Nanobody design against a molybdopterin synthase sulfur carrier subunit

A surface that mixes exposed aromatic rings with charged side chains poses a double problem: a binder must cover the rings while leaving the charges access to water or to a partner. The target here, the molybdopterin synthase sulfur carrier subunit of Pseudidiomarina, offered such a surface, with phenylalanines lying near lysines and glutamates. All structures and binding outcomes below came from computational prediction, not from measurement.

Target sequence: MVKVKFFAALRERLNCAELTLDCGPNETLATLRARLVDLHPSWQTELHDKDVLCAKNFSFCGWQDRVSAGDELAFFPPVTGG

Starting nanobody: QVQLQESGGGLVQAGGSLRLSCAASGTISSINISGWYRQAPGKERELVAGIDSDGDTKYADSVKGRFTISRDNAKNTVYLQMNSLKPEDTAVYYCAVMAPYSSGRAGFEQYWGQGTQVTVSS

Predicted complex (target, then binder):
Amino acid sequence: MVKVKFFAALRERLNCAELTLDCGPNETLATLRARLVDLHPSWQTELHDKDVLCAKNFSFCGWQDRVSAGDELAFFPPVTGG
Amino acid sequence: QVQLQESGGGLVQAGGSLRLSCAASGTISSINISGWYRQAPGKERELVAGIDSDGDTKYADSVKGRFTISRDNAKNTVYLQMNSLKPEDTAVYYCAVMAPYSSGRAGFEQYWGQGTQVTVSS
Repeated sequence: MVKVKFFAALRERLNCAELTLDCGPNETLATLRARLVDLHPSWQTELHDKDVLCAKNFSFCGWQDRVSAGDELAFFPPVTGG
Repeated sequence: QVQLQESGGGLVQAGGSLRLSCAASGTISSINISGWYRQAPGKERELVAGIDSDGDTKYADSVKGRFTISRDNAKNTVYLQMNSLKPEDTAVYYCAVMAPYSSGRAGFEQYWGQGTQVTVSS
């Protein structure tokens, strides 16, 4: 299982602060982002159509970085006030 | 521009304690994610402890129960309390902070300190 948190305006626009998700052996940040939209189609505008930043285990990461069970992921909007 | 100043490192005997501080300067109004990393000679840098803006924490298994991360948002400072220190904790400790641009620009940046040496003698 992987813990996912949403911060700043993203948290409010999704009406979701955090959730947990199962994790496959070849999961990346990009595939997980796509799976979140599959599970929550109303999130497509915020998570698919807009720029989003990601962090893994308290460090910025790339979208091709691997995700393992027990990881904590965070998604951030590109602009908080705008 | 954000700059990080670590302090509190030094030489300590095994079983002792140290408290590291990481003071952020510049225009950061809040820190969303911060953490401490360490790198011993000949080894890769590893996460020691992290804390987010909700107060949730994560620790490396090797330091659980001995180290405590905390933050003081009024001072833009992140602390690492290190108790029951072991020679294996000897490393350069780096502070890292992830925060949004203060001007409302798109994105978040990760900022790193210069590092502070911690040496634990047996």

Residues are numbered sequentially along each chain, not by an antibody scheme. Each design was built on, and compared with, the best so far, called the incumbent. Edits always refer to the binder.

1. The edit A to P at position 106, in CDR3, was computed to be neutral. Alanine had only grazed target P78 and V79, and proline added just a faint touch of T80, so the ring apparently found little to bury. The starting design remained the incumbent.

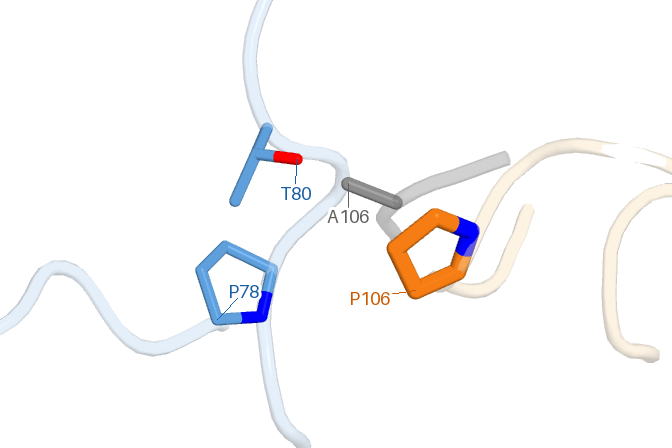
A to P at position 106 near target P78 and T80, with the old binder laid onto the new pose, the old side chain gray, the new one orange and the target blue. These views use one predicted model apiece and draw its polar contacts as dashes; the discussion ignores those that don't recur across predictions.

2. With G to D at position 50, in CDR2, the design was expected to be a weaker binder and was dropped. Glycine had lain just within reach of target F58, whereas the variant could not be docked reliably. A carboxylate beside that ring may have been both crowded and poorly solvated.

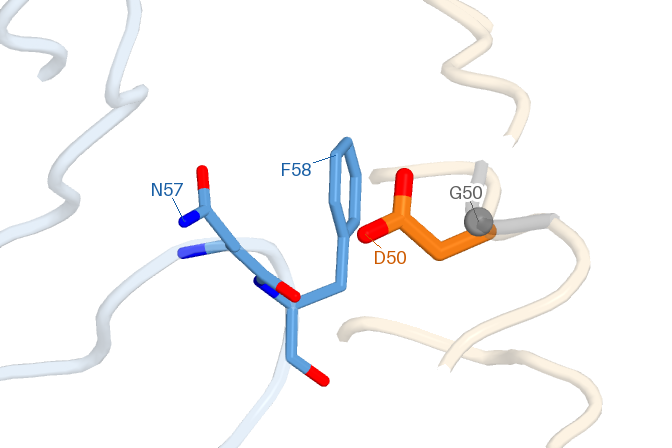
G to D at position 50, laid onto the earlier pose beside target N57 and F58.

3. Changing A to L at position 106 made no appreciable computed difference and was not kept. Leucine, like alanine, only brushed target P78 and V79, suggesting that its extra bulk stayed largely in solvent.

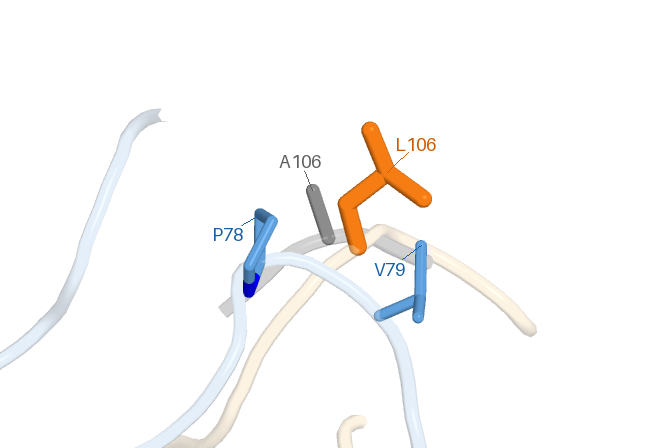
A to L at position 106, with target P78 and V79.

4. The edit F to S at position 108, in CDR3, was computed to be about neutral, and the incumbent stood. Phenylalanine had rested against target L53, F60 and F76, while serine scarcely reached F60. The contacts did not explain why losing so much nonpolar packing cost so little.

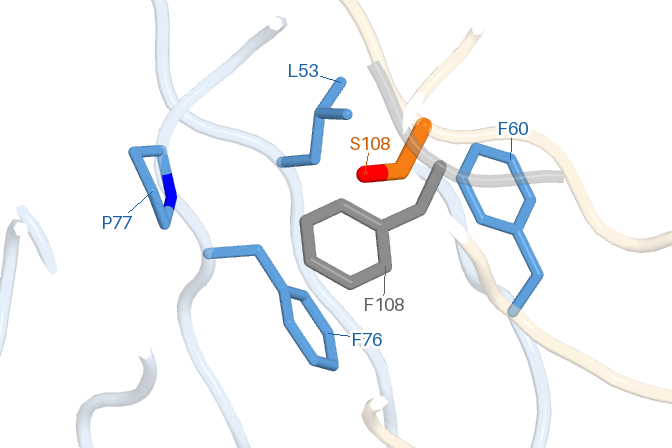
F to S at position 108, with target L53, F60, F76 and P77.

5. After R to L at position 105, in CDR3, expected binding was essentially unchanged, and the edit was set aside. Arginine had skimmed target V79, and leucine skimmed V79 and T80. At this stage, charge seemed to matter little at so peripheral a position.

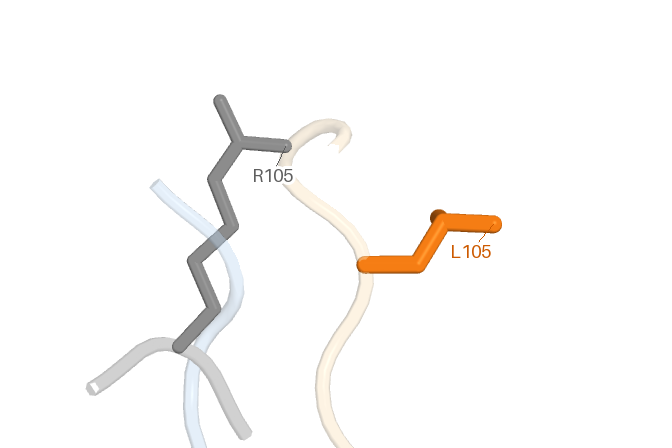
R to L at position 105, with the old binder laid onto the new pose and no target residue close enough to draw.

6. The edit I to M at position 33, in CDR1, was computed to be favorable. Isoleucine had packed against target F58 and F76, and methionine kept both while reaching F7 and A74. Its longer, flexible chain probably fitted farther among the rings. Binder Q110 also gained packing on target S59 and a hydrogen bond to the F60 backbone. This design became the incumbent.

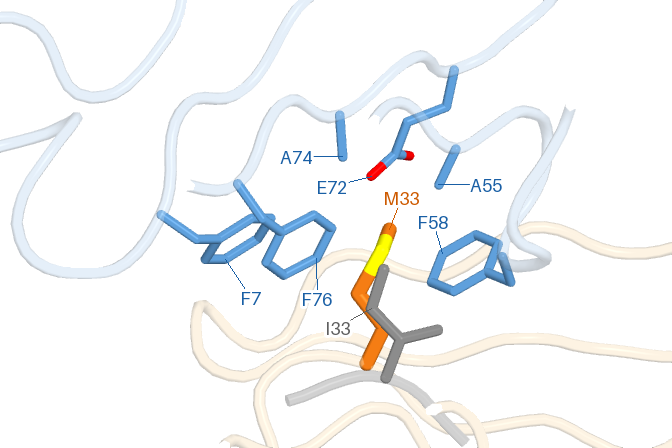
I to M at position 33, with target F7, F58, A74 and F76.

7. Combining D to V at position 52 with D to N at position 54, both in CDR2, gave a design expected to be a much weaker binder, and it was discarded. Both aspartates had formed salt bridges with target K5, and binder D54 another with target R11. No dependable pose remained. Lost charge pairing was the likely cause, although the two edits could not be separated.

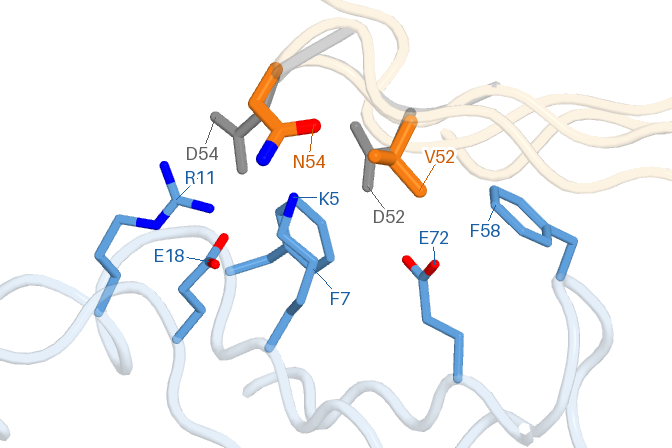
D to V at position 52 and D to N at position 54, laid onto the earlier pose near target K5, F7 and R11.

8. Together, N to Y at position 32 and G to R at position 107 were computed to be strongly favorable. In CDR1, asparagine had met only target F76, while tyrosine also covered F7 and A8, plausibly extending the aromatic cluster. In CDR3, arginine lay against target V79, and the backbone hydrogen bond to target P78 passed from binder position 107 to F108. Binder G104 gained a hydrogen bond to target T80, and binder R105 packed on V79. Neither edit could be credited alone, and both entered the new incumbent.

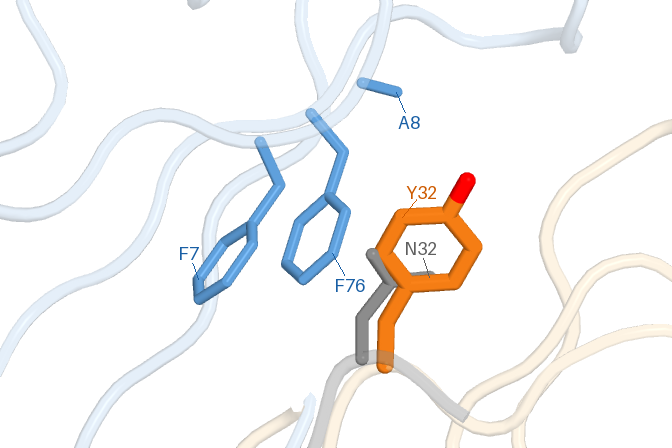
N to Y at position 32, with target F7, A8 and F76.

9. The pairing of D to G at position 52 and G to T at position 104, in CDR3, was computed to be highly unfavorable and was rejected. Glycine gave up the salt bridge to target K5 and the packing on F7, while threonine lost the backbone hydrogen bond to target T80. Binder D54 also parted from target R11. Damage in either loop could have been responsible.

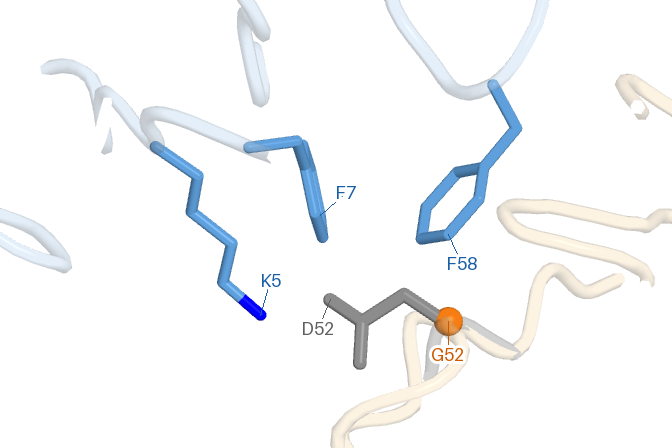
D to G at position 52, with target K5, F7 and F58.

10. On its own, G to A at position 104 left expected binding about level and was not adopted. The backbone hydrogen bond to target T80 survived, although binder R105 and R107 no longer packed on target V79. A methyl group appeared to be tolerable here.

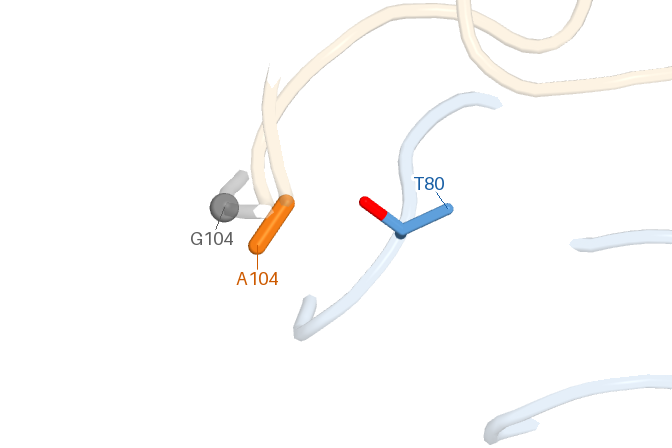
G to A at position 104, with target T80.

11. A much weaker binder was expected from G to L at position 50, so the incumbent stayed. Glycine's light contact with target F58 gave way to a complex that could not be modelled with confidence. Since leucine is uncharged, lack of space now seemed a better explanation for this position than charge alone.

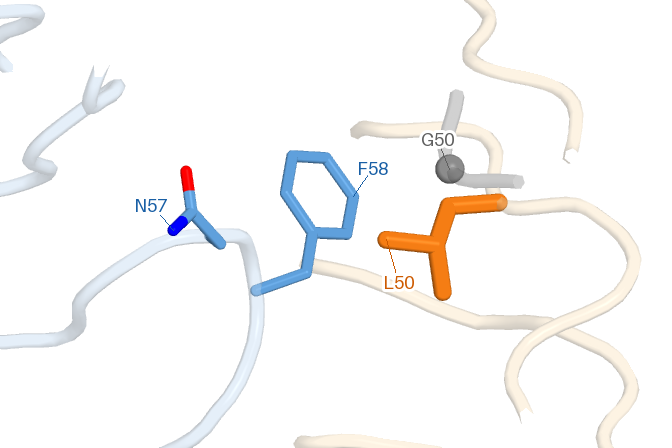
G to L at position 50, with target N57 and F58.

12. The edits R to S at position 107 and F to Y at position 108 were jointly computed to be very unfavorable, and neither was kept. Serine hardly reached target V79. Tyrosine held target F76 and P77 and met L53, but lost phenylalanine's contacts with A8, V79 and T80 and its backbone bond to P78. Binder P100 and G104 also let go of target T80, suggesting that CDR3 had loosened from the target's C-terminal tail.

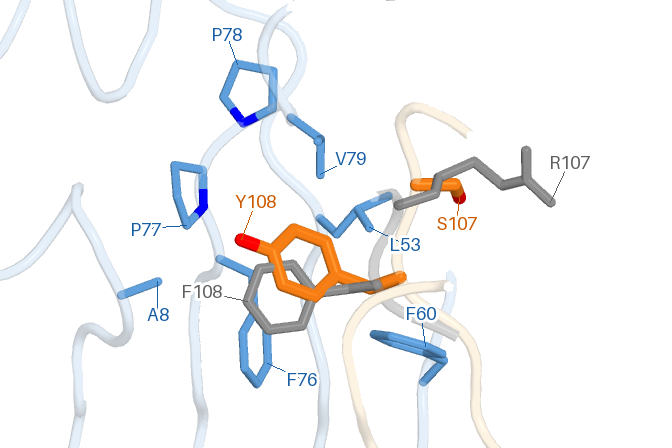
R to S at position 107 and F to Y at position 108, with target L53, F76, P77 and V79.

13. With S to R at position 34, in CDR1, and G to V at position 50, the design was expected to bind far more weakly and was abandoned. Both small residues had lightly bordered target F58, and their replacements yielded no trustworthy pose. Crowding fitted the earlier results at position 50, but arginine's share was unknown.

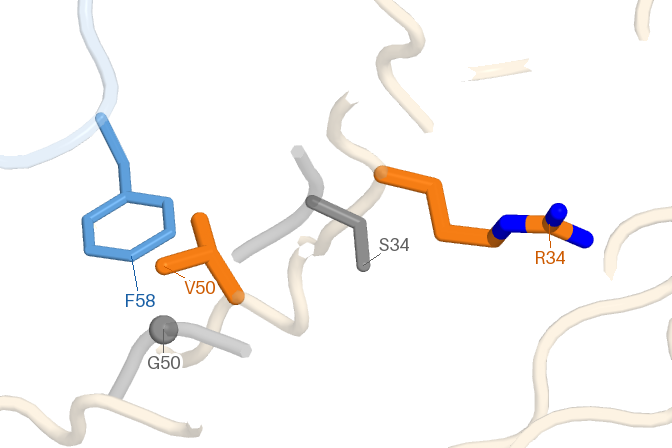
S to R at position 34 and G to V at position 50, with target F58.

14. Making D to V at position 52 alongside G to S at position 104 was computed to be sharply unfavorable, leaving the incumbent in place. The original residues had supplied a salt bridge to target K5 and a hydrogen bond to target T80, and the variant had no convincing pose. Alanine had been tolerated at position 104, so the lost aspartate was the likelier cause, though it was never replaced alone.

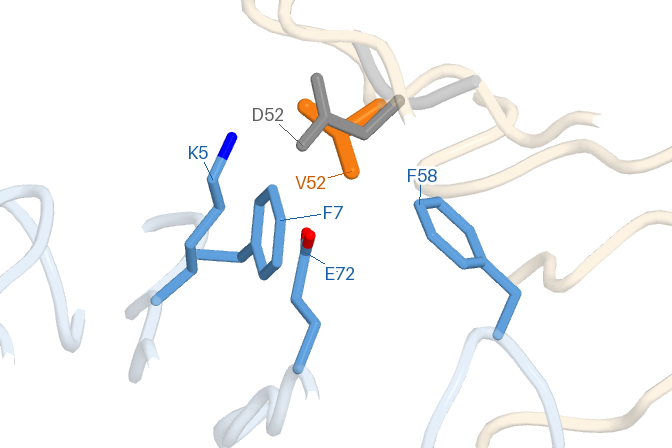
D to V at position 52, with target K5, F7, F58 and E72.

15. A design carrying A to P at position 106 and R to Y at position 107 was expected to be a weaker binder and was not retained. Tyrosine still packed on target V79, but proline, which lacks an amide hydrogen, kept only part of alanine's hydrogen bonding to target T80. The backbone bonds from binder G104 to target T80 and from binder F108 to target P78 also disappeared. Proline had been harmless in design 1, which hinted at tyrosine, but the loop's contacts had changed since then.

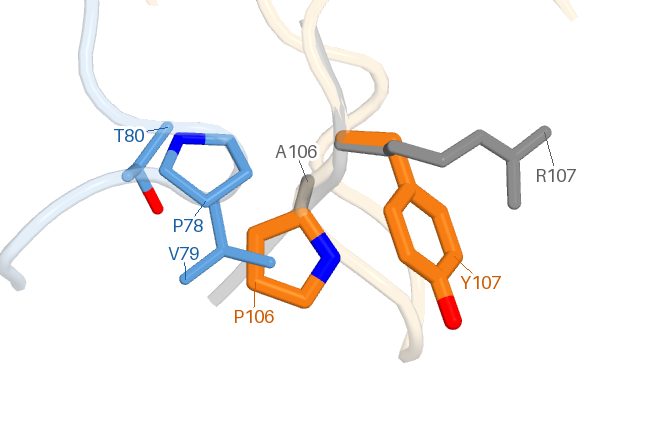
A to P at position 106 and R to Y at position 107, with target P78, V79 and T80.

16. The edit M to I at position 98, in CDR3, was computed to be favorable and gave the next incumbent. Both side chains packed against target S59, F60 and F76, so the contacts did not account for the gain. The stiffer, branched isoleucine may have lost less freedom on burial.

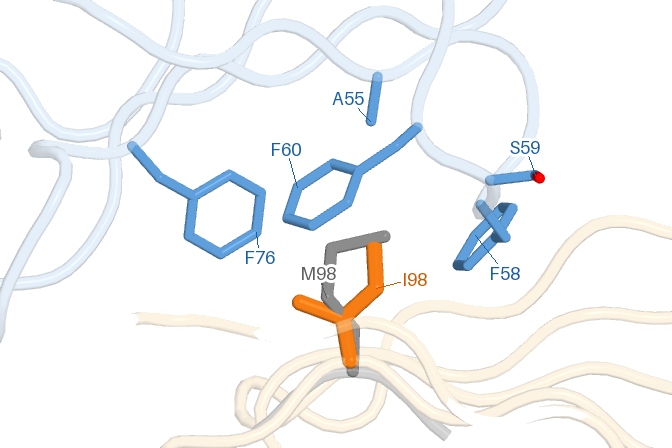
M to I at position 98, with target S59, F60 and F76.

17. Repeated on this incumbent, G to L at position 50 was computed to be strongly unfavorable and was discarded. This time leucine packed against target N57 and F58, where glycine had scarcely touched F58. However, binder K58 lost its packing on target F58, and binder Y37 and I98 lost theirs on target S59. The added bulk apparently displaced its neighbors.

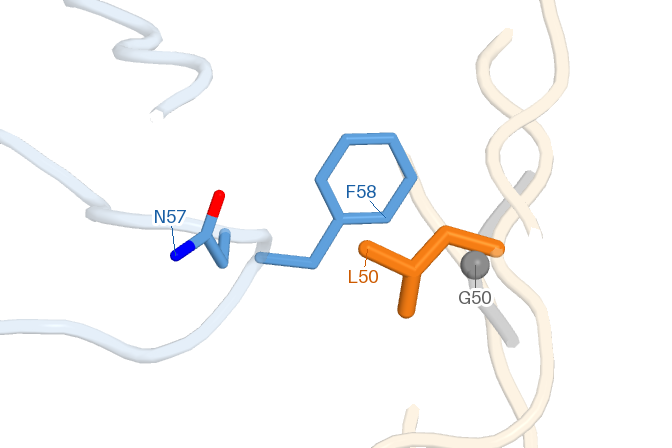
G to L at position 50, with target N57 and F58.

18. The combination of P to L at position 100 and A to P at position 106, both in CDR3, was computed to be neutral and was not carried forward. Leucine packed on target T80 as the original proline had. The new proline traded some hydrogen bonding to T80 for packing, while binder G104 and F108 lost contact with that residue. Gains and losses may have cancelled.

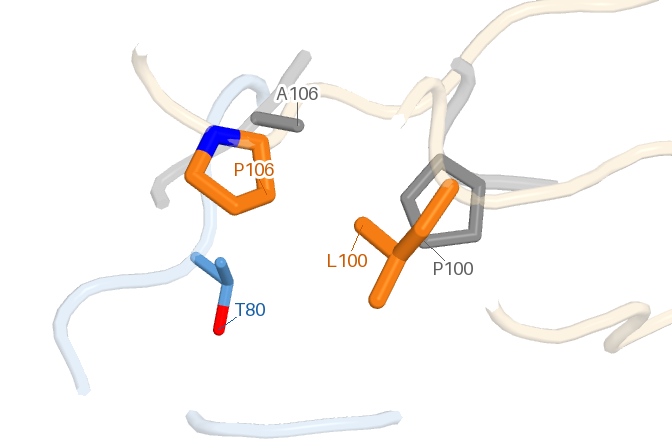
P to L at position 100 and A to P at position 106, with target T80.

The best overall was design 16, expected to be a much stronger binder than the start and modelled with a confident interface. It carried N to Y at position 32, I to M at 33, M to I at 98 and G to R at 107.

Final nanobody: QVQLQESGGGLVQAGGSLRLSCAASGTISSIYMSGWYRQAPGKERELVAGIDSDGDTKYADSVKGRFTISRDNAKNTVYLQMNSLKPEDTAVYYCAVIAPYSSGRARFEQYWGQGTQVTVSS

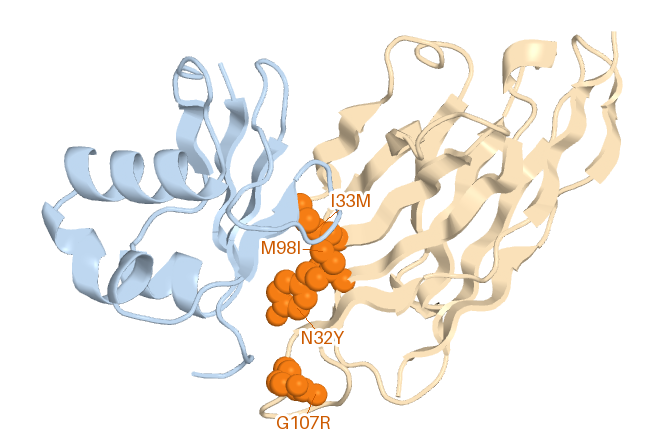
The final complex, with the target pale blue, the binder pale orange and side chains differing from the start shown as orange spheres.

For this target, the predictions favored well-fitted nonpolar side chains over F7, F58, F60 and F76: methionine at binder position 33, isoleucine at 98 and, introduced together with arginine at 107, tyrosine at 32. They favored keeping aspartates at binder positions 52, 54 and 56 opposite target K3, K5 and R11, although position 56 was never varied. Along the target's tail, they favored a CDR3 whose backbone could hydrogen-bond to P78 and T80, with F108 packed alongside and R107 retained, while binder positions 100 and 106 looked more permissive. They disfavored replacing glycine at binder position 50, removing acidic partners of target K5, and paired edits that loosened CDR3 from the tail.